Antibody recognition of a lipocalin-like protein

The site on the lipocalin-like domain-containing protein from Paraburkholderia posed a mixed chemical problem. Aspartate-rich loops lay alongside aromatic side chains and a few basic ones, so an antibody had to cover nonpolar surface while compensating charged groups for the water they lost.

Target sequence: MTGHKFFAYVALTLTASASVCAAQTPHATINDFVGNWVVTDVIDYADISGGIPEAKRLLGMTMTITPQSMSFDSETCKPNTGFTVKRIDTLSALKYQFGLRMNETGLPATTVVVDSDNCFAVFRMDANRIVFGWDGIIVRALRDQ

Starting antibody Fv: VH: QVQLQESGPGLVKPSETLSLTCTVSGFSISDYPWHWVRQAPGKGLEWLGVILDTGDTVYNTPFTSRLTISVDTSKNQFSLKLSSVTAADTAVYYCAREDGRTLDHWGQGTLVTVSS VL: EIVLTQSPDFQSVTPKEKVTITCRASQSIITNLHWYQQKPDQSPKLLIKHRKHLQSGIPSRFSGSGSGTDFTLTINSLEAEDAATYYCQQDSLYSTTFGQGTKLEIK

The predicted pose of the binder on its target:
């Protein structure tokens, strides 16, 4: 026994300006950074003892971020006071963290940083890319799929 | 030529305020963080604090109630004030530039003696 | 707060010998340790950045190593001009500290 129903298409124009809610941009949290990030680029390596070969060794290495730790190149740190995530002026942070005078990282003019007392400072470039320093070398990493 | 030069009184009385100025040449003070570090006679280096290029300050915990670091961008100078000094504050005081988390340029230092 | 402990406090050394100075952090600082040299009556001078990278103009007889909590400064074939006090420094976003220093004197 089969029933057929015909549906008439009704074009419903919603004029509710209330349906246009400007969503506030969510505050960034450590969860936005959790995951595995594979180094794809070396951005800067001034004054390193290994030169270009040492900087290139980082390519393909994985930064692993959990809510409680960061791991890279066989080092793991667990911040005593946890991670703080905050919005910062990129050029100021690059000067402070890396001594860069110009933004050559691809980071936006304002970015989000994961900060702690003793771990890597990790900067958000976009949904799929981060920037961080390790051993005086500045790298860009892509989220591992 | 890049130079940092500390200036101020070499003798300060107990309970008064120690006041020093670092004059910077060869760099814009707005482009770097700037530190004060001191060294008591025969002792090691003791970090006092930093003023960031944003104007924010971070002080070493024992000094938070007595220390003020400020900047005067028009004179390309930054300053230290340490209130309520005692003989324990007798030291050589250094100003230093930070570049990439390290202190790569230092002044020659100035001895400040706290004595009656 | 992170405490840096250097060893030894003092060492009498002979030119041409290999000298090793250690710095131990109270908790992991990954690779964020730097070394300074202070010759008598002089200002400190940056030697090594990020555990092992020589500052421009520093002789290649200086080297650094380590990670986590244990770091080493090595002077291969000591020169007389290396008589100085050596300090390790850690950095963090909100503060920095120095080790207590290691004084090297020539025999």
């Amino acid at each position: 026994m089969t029933g057929h129903k015909f549906f008439a298409y009704v074009a419903l124009t919603l004029t509710a300006s209330a349906s246009v809610c400007a969503a506030q941009t969510p505050h960034a949290t450590i969860n936005d950074f959790v995951g595995n990030w594979v180094v794809t680029d070396v951005i800067d390596y001034a004054d390193i003892s290994g030169g270009i070969p040492e900087a290139k060794r980082l390519l393909g290495m994985t930064m692993t971020i959990t809510p409680q730790s960061m791991s890279f190149d066989s080092e793991t740190c667990k911040p005593n006071t946890g991670f703080t995530v905050k919005r910062i002026d990129t050029l100021s942070a690059l000067k402070y963290q890396f001594g860069l005078r110009m933004n050559e990282t691809g980071l936006p003019a304002t970015t989000v940083v994961v900060d702690s007392d003793n771990c890597f400072a990790v900067f958000r470039m976009d949904a799929n890319r981060i920037v961080f320093g390790w051993d005086g070398i500045i790298v860009r990493a892509l989220r591992d799929q | 030529q890049v130079q940092l030069q500390e200036s101020g009184p070499g003798l300060v009385k107990p309970s008064e305020t120690l006041s020093l100025t670092c004059t910077v040449s060869g760099f814009s003070i707005s482009d770097y963080p700037w530190h004060w570090v001191r060294q008591a006679p025969g002792k090691g280096l003791e970090w006092l604090g930093v003023i960031l290029d944003t104007g924010d300050t971070v002080y070493n915990t024992p000094f938070t109630s007595r220390l003020t670091i400020s900047v005067d961008t028009s004179k390309n100078q930054f300053s230290l004030k340490l209130s309520s000094v005692t003989a324990a504050d007798t030291a050589v005081y250094y100003c230093a530039r930070e570049d990439g988390r390290t202190l790569d340029h230092w002044g020659q230092g100035t001895l400040v003696t706290v004595s009656s | 707060e992170i405490v840096l402990t250097q060893s030894p406090d003092f060492q009498s050394v002979t030119p041409k010998e290999k000298v090793t100075i250690t710095c131990r952090a109270s908790q992991s600082i990954i690779t964020n340790l730097h070394w300074y040299q202070q010759k008598p009556d002089q200002s400190p001078k940056l030697l090594i950045k990020h555990r092992k990278h020589l500052q421009s103009g520093i002789p290649s007889r200086f080297s650094g190593s380590g990670s986590g909590t244990d770091f080493t400064l090595t002077i291969n074939s000591l020169e007389a001009e290396d008589a100085a006090t050596y300090y390790c420094q850690q950095d963090s976003l909100y503060s920095t500290t120095f080790g207590q220093g290691t004084k090297l004197e020539i025999k």

All structures and outcomes described here were computed predictions, and none was measured in an experiment. Residues are numbered sequentially along each chain, with antibody residues marked VH or VL. Each design was made from, and compared with, the best one so far, called the parent.

1. VL Lys52→Ser was paired with VL His53→Lys. The original lysine formed salt bridges with target Glu54 and Asp135, while the histidine lay against target Ile48 and hydrogen-bonded to Asp135 and the Ser49 backbone. The design ranked far lower and could not be placed reliably on the target. A positive charge moved along by one position apparently could not sustain this network.

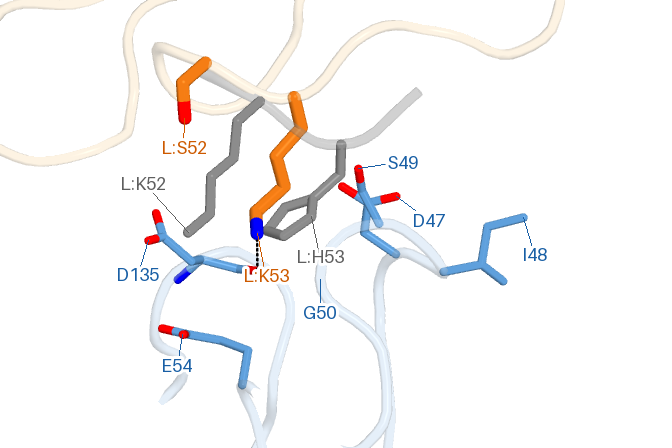
VL Lys52→Ser and His53→Lys near target Ile48, Glu54 and Asp135, with old side chains gray, new ones orange and target residues blue. The close-ups each come from a single predicted structure, whose polar contacts are dashed; the discussion ignores those that don't recur across predictions.

2. VH Tyr32→Trp and VH Arg101→Met replaced a tyrosine resting on target Arg101 and an arginine that touched target Tyr96 and Gln97, hydrogen-bonding to the former. This design ranked higher and became the parent. Both new side chains kept the packing partners, and the methionine backbone bonded to that of target Tyr96. VL Gln90 and Ser95 also gained hydrogen bonds, although VH Leu52 lost its contact with target Tyr96. A broader ring against arginine, or an uncharged chain against tyrosine, may have helped, but neither edit was tested alone.

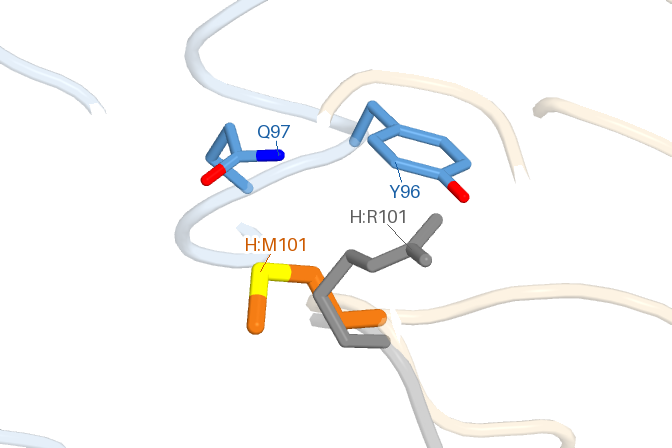
VH Arg101→Met beside target Tyr96 and Gln97.

3. VL His53→Arg changed the histidine contacting target Ile48, Ser49 and Asp135, and VL Leu93→Tyr changed a leucine lying on target Gln97, Val113 and Asp115. The pair was predicted to be very harmful. No dependable arrangement of the complex emerged, possibly because one or both larger side chains did not fit.

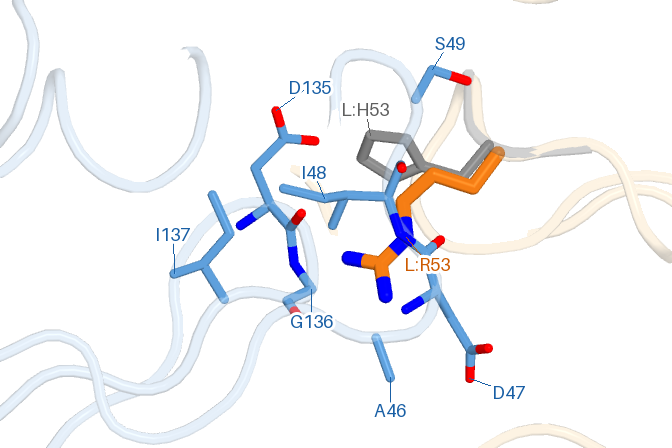
VL His53→Arg, overlaid on the parent's pose, near target Ile48, Ser49 and Asp135.

4. VL Ile30→Arg came with VL Ser92→Pro. The isoleucine had covered target Cys77 and Phe120, and the serine had touched target Asp117. The result ranked much worse, with its position on the target uncertain. Arginine would bring charge to a nonpolar patch and proline would constrain the loop backbone, so either could have been responsible.

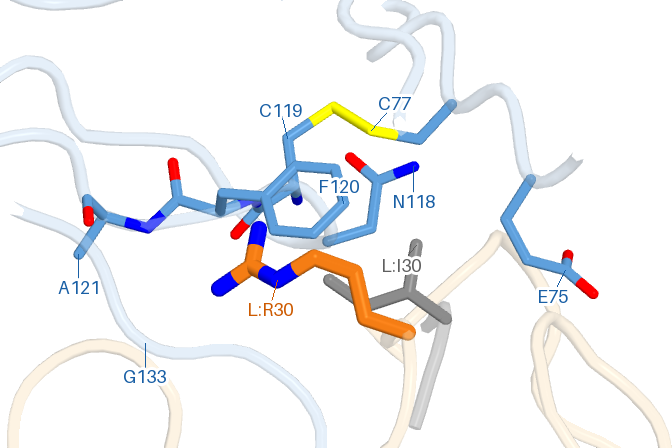
VL Ile30→Arg, superimposed on the parent's pose, with target Glu75, Cys77 and Phe120.

5. VH Asp99→Asn and VL Leu54→Glu altered an aspartate that grazed target Gly99 and Arg101 and a leucine that grazed target Ser49. The design ranked far below the parent. Both replacements made only marginal contact, but the antibody shifted, and VL Glu1 and Ile2 lost contacts with target Asp117. The local contacts did not explain so large a fall.

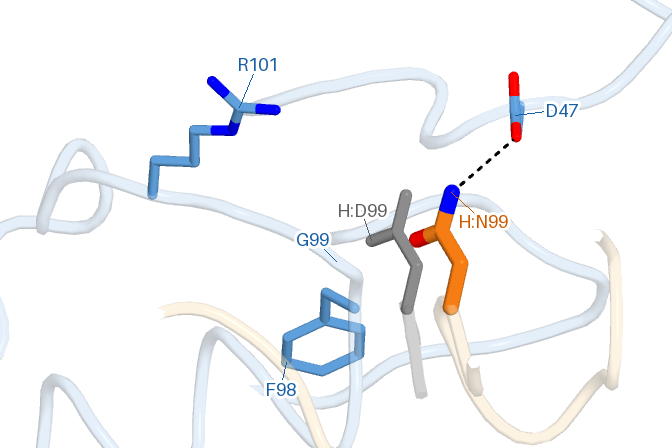
VH Asp99→Asn among target Asp47, Phe98, Gly99 and Arg101.

6. VL Ile29→Val shortened a residue in light contact with target Asn118, while VL Leu93→Ile moved the branch point of the side chain on target Gln97, Val113 and Asp115. Together they ranked much lower and gave no trustworthy pose. Since both positions stayed hydrophobic, shape probably mattered at one or both.

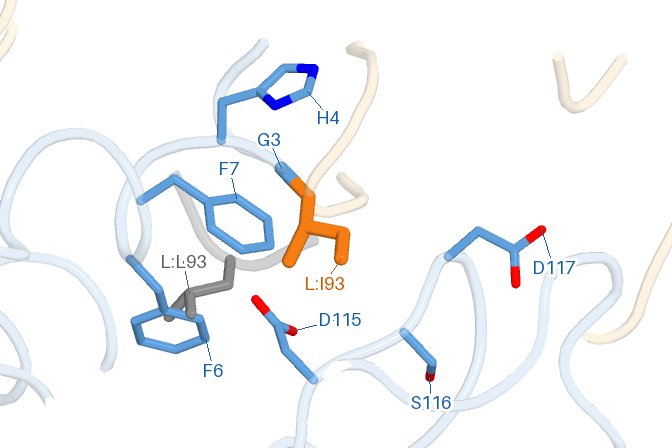
VL Leu93→Ile with target His4, Phe6, Asp115 and Asp117.

7. VL His50→Lys replaced a ring that sat against target Asp135 and Gly136. This single edit was predicted to be strongly harmful, leaving the binding geometry unresolved. Although lysine might seem a natural partner for aspartate, the compact histidine ring probably supplied a fit that a flexible cation could not.

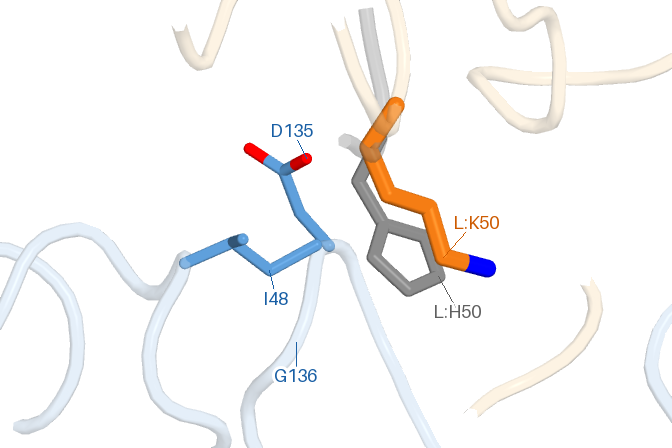
VL His50→Lys near target Ile48, Asp135 and Gly136.

8. VH Trp32→Leu removed the ring on target Arg101, and VL Arg51→Lys changed a salt-bridge partner of target Asp135. The design ranked far worse, and its docking was uncertain. Leucine offers a cation no aromatic face, and lysine keeps arginine's charge without its planar hydrogen-bonding group. Either loss may have counted.

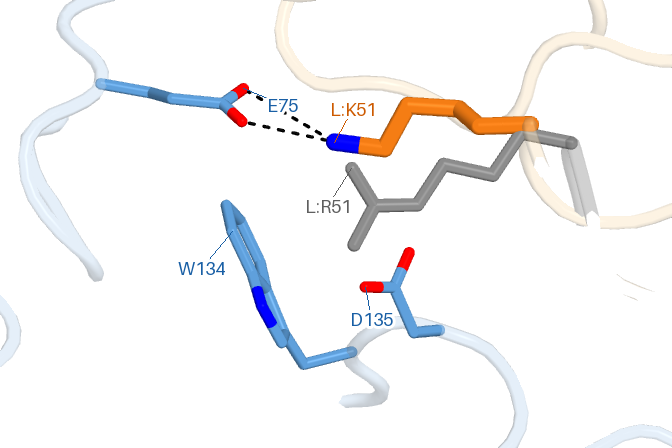
VL Arg51→Lys with target Glu75, Trp134 and Asp135.

9. VL Ile29→Lys and VL Arg51→Asp changed the isoleucine bordering target Asn118 and the arginine paired with target Asp135. A much lower rank followed, without a reliable model of the complex. The new aspartate probably repelled target Asp135, and the lysine may have disturbed packing within its own loop.

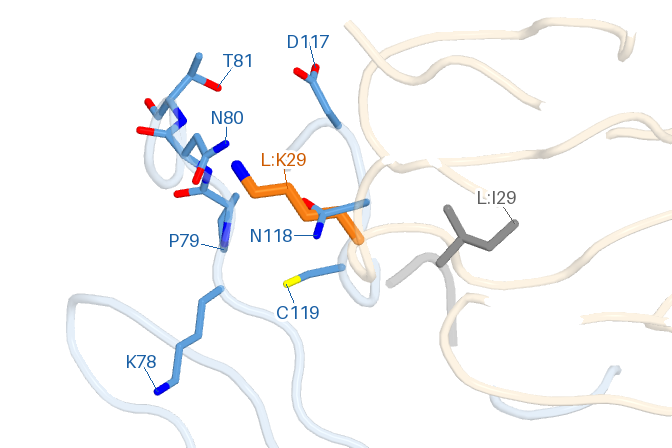
VL Ile29→Lys, laid onto the parent's pose, near target Asn80, Asp117 and Asn118.

10. VH Asp53→Gly was combined with VL Ser92→Glu. The aspartate hydrogen-bonded to target Ser92 and formed a salt bridge with target Lys95, while the VL serine adjoined target Asp117. These edits were predicted to be very harmful, and no pose was well supported. Plausibly, glycine gave up useful polar contacts while glutamate set one acid against another.

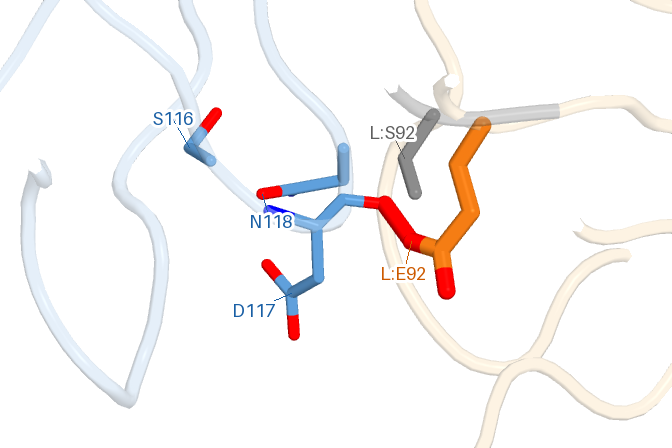
VL Ser92→Glu beside target Ser116, Asp117 and Asn118.

11. VL Asp91→Ser replaced an acid that only brushed target Tyr96. The design ranked far higher and was carried forward as the parent. The serine made no persistent target contact, but VH Leu52 regained target Tyr96, VL Ile2 met target Asn80, and VL Lys49 packed against target Asp47. VL His53 ceased packing on target Ser49. The benefit was probably indirect, perhaps from removing a poorly compensated charge at the interface.

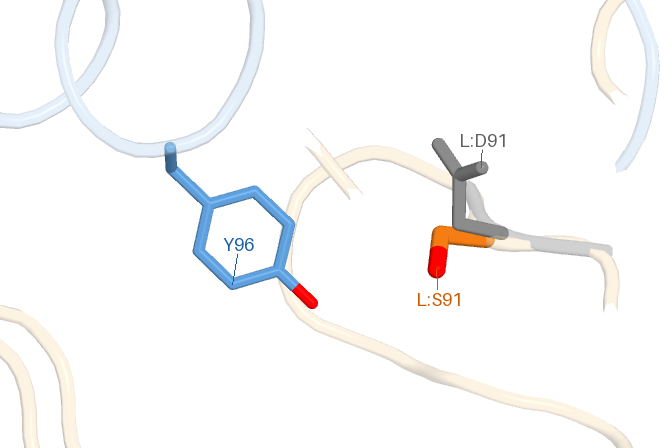
VL Asp91→Ser near target Tyr96.

12. VH Asp31→Glu lengthened a residue whose backbone hydrogen-bonded to target Lys95. The edit was predicted to be harmless, ranking about level with the parent, which was retained. Glutamate only skimmed target Lys95 and Arg101, suggesting that neither the acid's length nor that backbone bond mattered much.

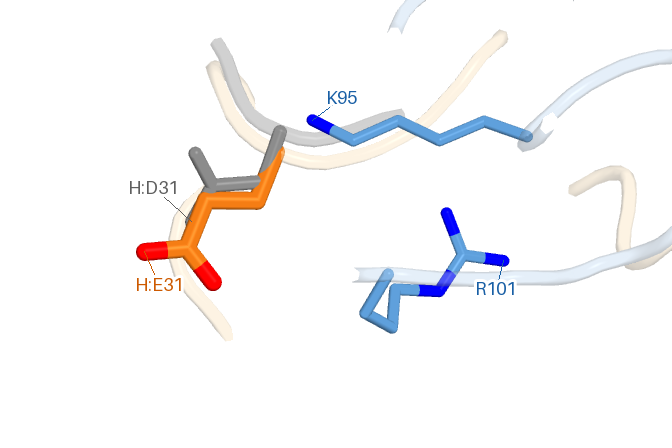
VH Asp31→Glu with target Lys95 and Arg101.

13. VH Pro33→Tyr and VH Gly100→His replaced a proline resting on target Tyr96 and a glycine bonded, backbone to backbone, to target Lys95. The combination ranked much worse and had no convincing placement. The added rings may have crowded the target helix or reshaped the loops approaching it.

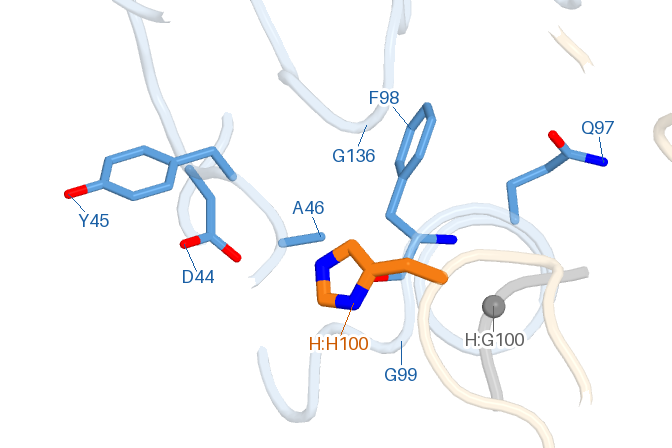
VH Gly100→His with target Tyr45, Gln97, Phe98 and Gly99.

14. VL Ser28→Arg accompanied VL Ile29→Val. The serine touched target Cys77 and bonded through its backbone to target Asn118, against which the isoleucine packed. This design ranked far lower. Arginine kept the backbone bond and added one to the target Thr76 backbone, but valine scarcely reached target Asn118, and VL His53 lost its bond to the target Asp135 side chain. Such losses may have outweighed the new bond. The same valine appeared in design 6, though never alone.

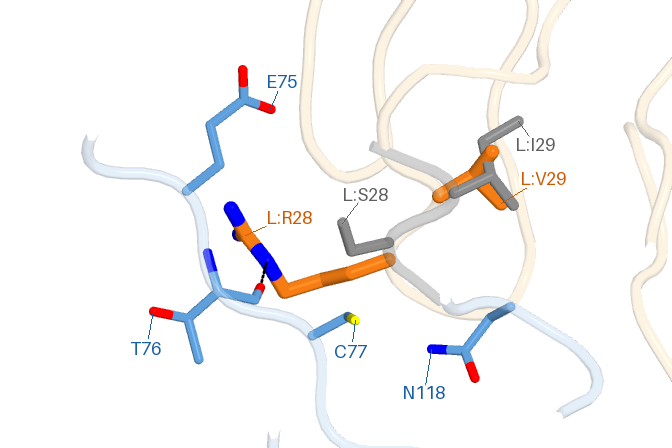
VL Ser28→Arg and Ile29→Val near target Thr76, Cys77 and Asn118.

15. VH Asp53→Arg reversed the charge facing target Ser92 and Lys95, and VH Gly100→Ser changed the glycine bonded to that lysine's backbone. The pair was predicted to be severely harmful, and the interface could not be modelled with confidence. Repulsion from target Lys95 was a likely cause, although the loop may also have needed glycine's flexibility.

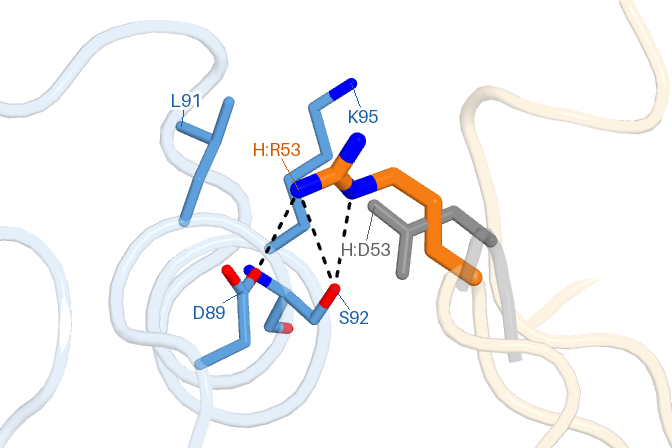
VH Asp53→Arg with target Asp89, Ser92 and Lys95.

16. VH Val58→Asn changed a residue without lasting target contact, and VH Glu98→Asn changed an acid lying against target Tyr96. The design ranked better and became the parent. VH Asn98 kept that packing and added a hydrogen bond to the tyrosine's backbone. VL Ser91 now bonded to the same tyrosine, while VH Leu52 lost touch with it. A neutral amide plausibly suited this spot better than a carboxylate, though a contribution from VH Asn58 could not be excluded.

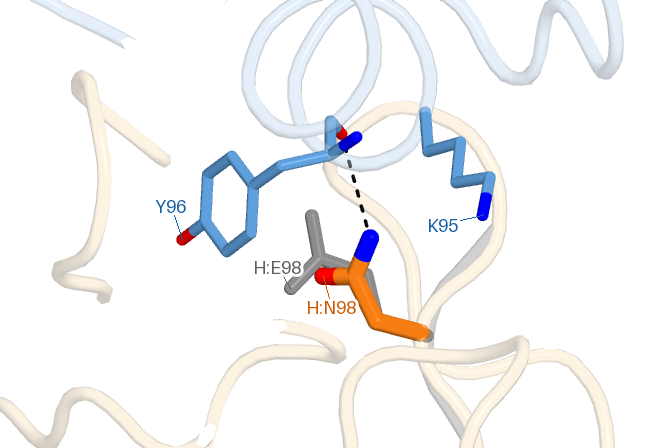
VH Glu98→Asn beside target Lys95 and Tyr96.

Design 16 was the best overall, ranking far above the start with a confidently predicted interface. It carried VH Tyr32→Trp, Val58→Asn, Glu98→Asn and Arg101→Met, together with VL Asp91→Ser.

Final antibody Fv: VH: QVQLQESGPGLVKPSETLSLTCTVSGFSISDWPWHWVRQAPGKGLEWLGVILDTGDTNYNTPFTSRLTISVDTSKNQFSLKLSSVTAADTAVYYCARNDGMTLDHWGQGTLVTVSS VL: EIVLTQSPDFQSVTPKEKVTITCRASQSIITNLHWYQQKPDQSPKLLIKHRKHLQSGIPSRFSGSGSGTDFTLTINSLEAEDAATYYCQQSSLYSTTFGQGTKLEIK

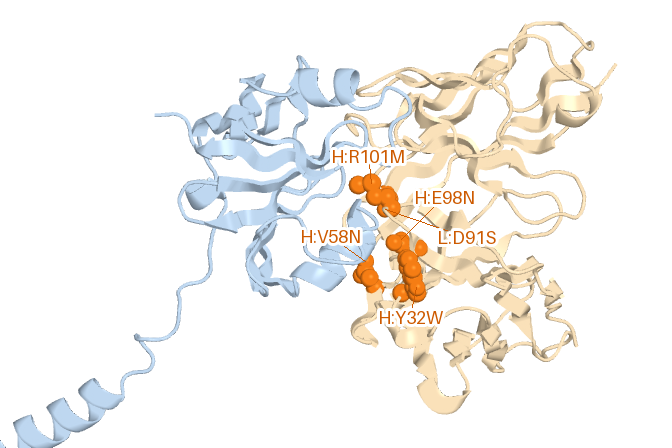
The whole final complex, with the target pale blue, the antibody pale orange and side chains that differ from the start as orange spheres.

The predictions favored uncharged side chains around target Tyr96: nonpolar at VH Pro33 and Met101, small and polar at VH Asn98 and VL Ser91. Every improvement removed a charge there, although only VL Asp91→Ser was isolated. Charges were retained where they had partners, with VH Asp53 facing target Lys95, and VL Lys49, Arg51 and Lys52 facing the acidic patch of target Asp47, Glu54 and Asp135. The favored interface also placed VL His50 and His53 against target Asp135, aromatic VH Trp32 on target Arg101, and aliphatic VL Ile29, Ile30 and Leu93 along the target segment from Val113 to Phe120.

The predictions argued directly against lysine in place of VL His50. Less certainly, because the edits came in pairs, they disfavored reversing paired charges, charging or reshaping those aliphatic residues, and enlarging VH Gly100.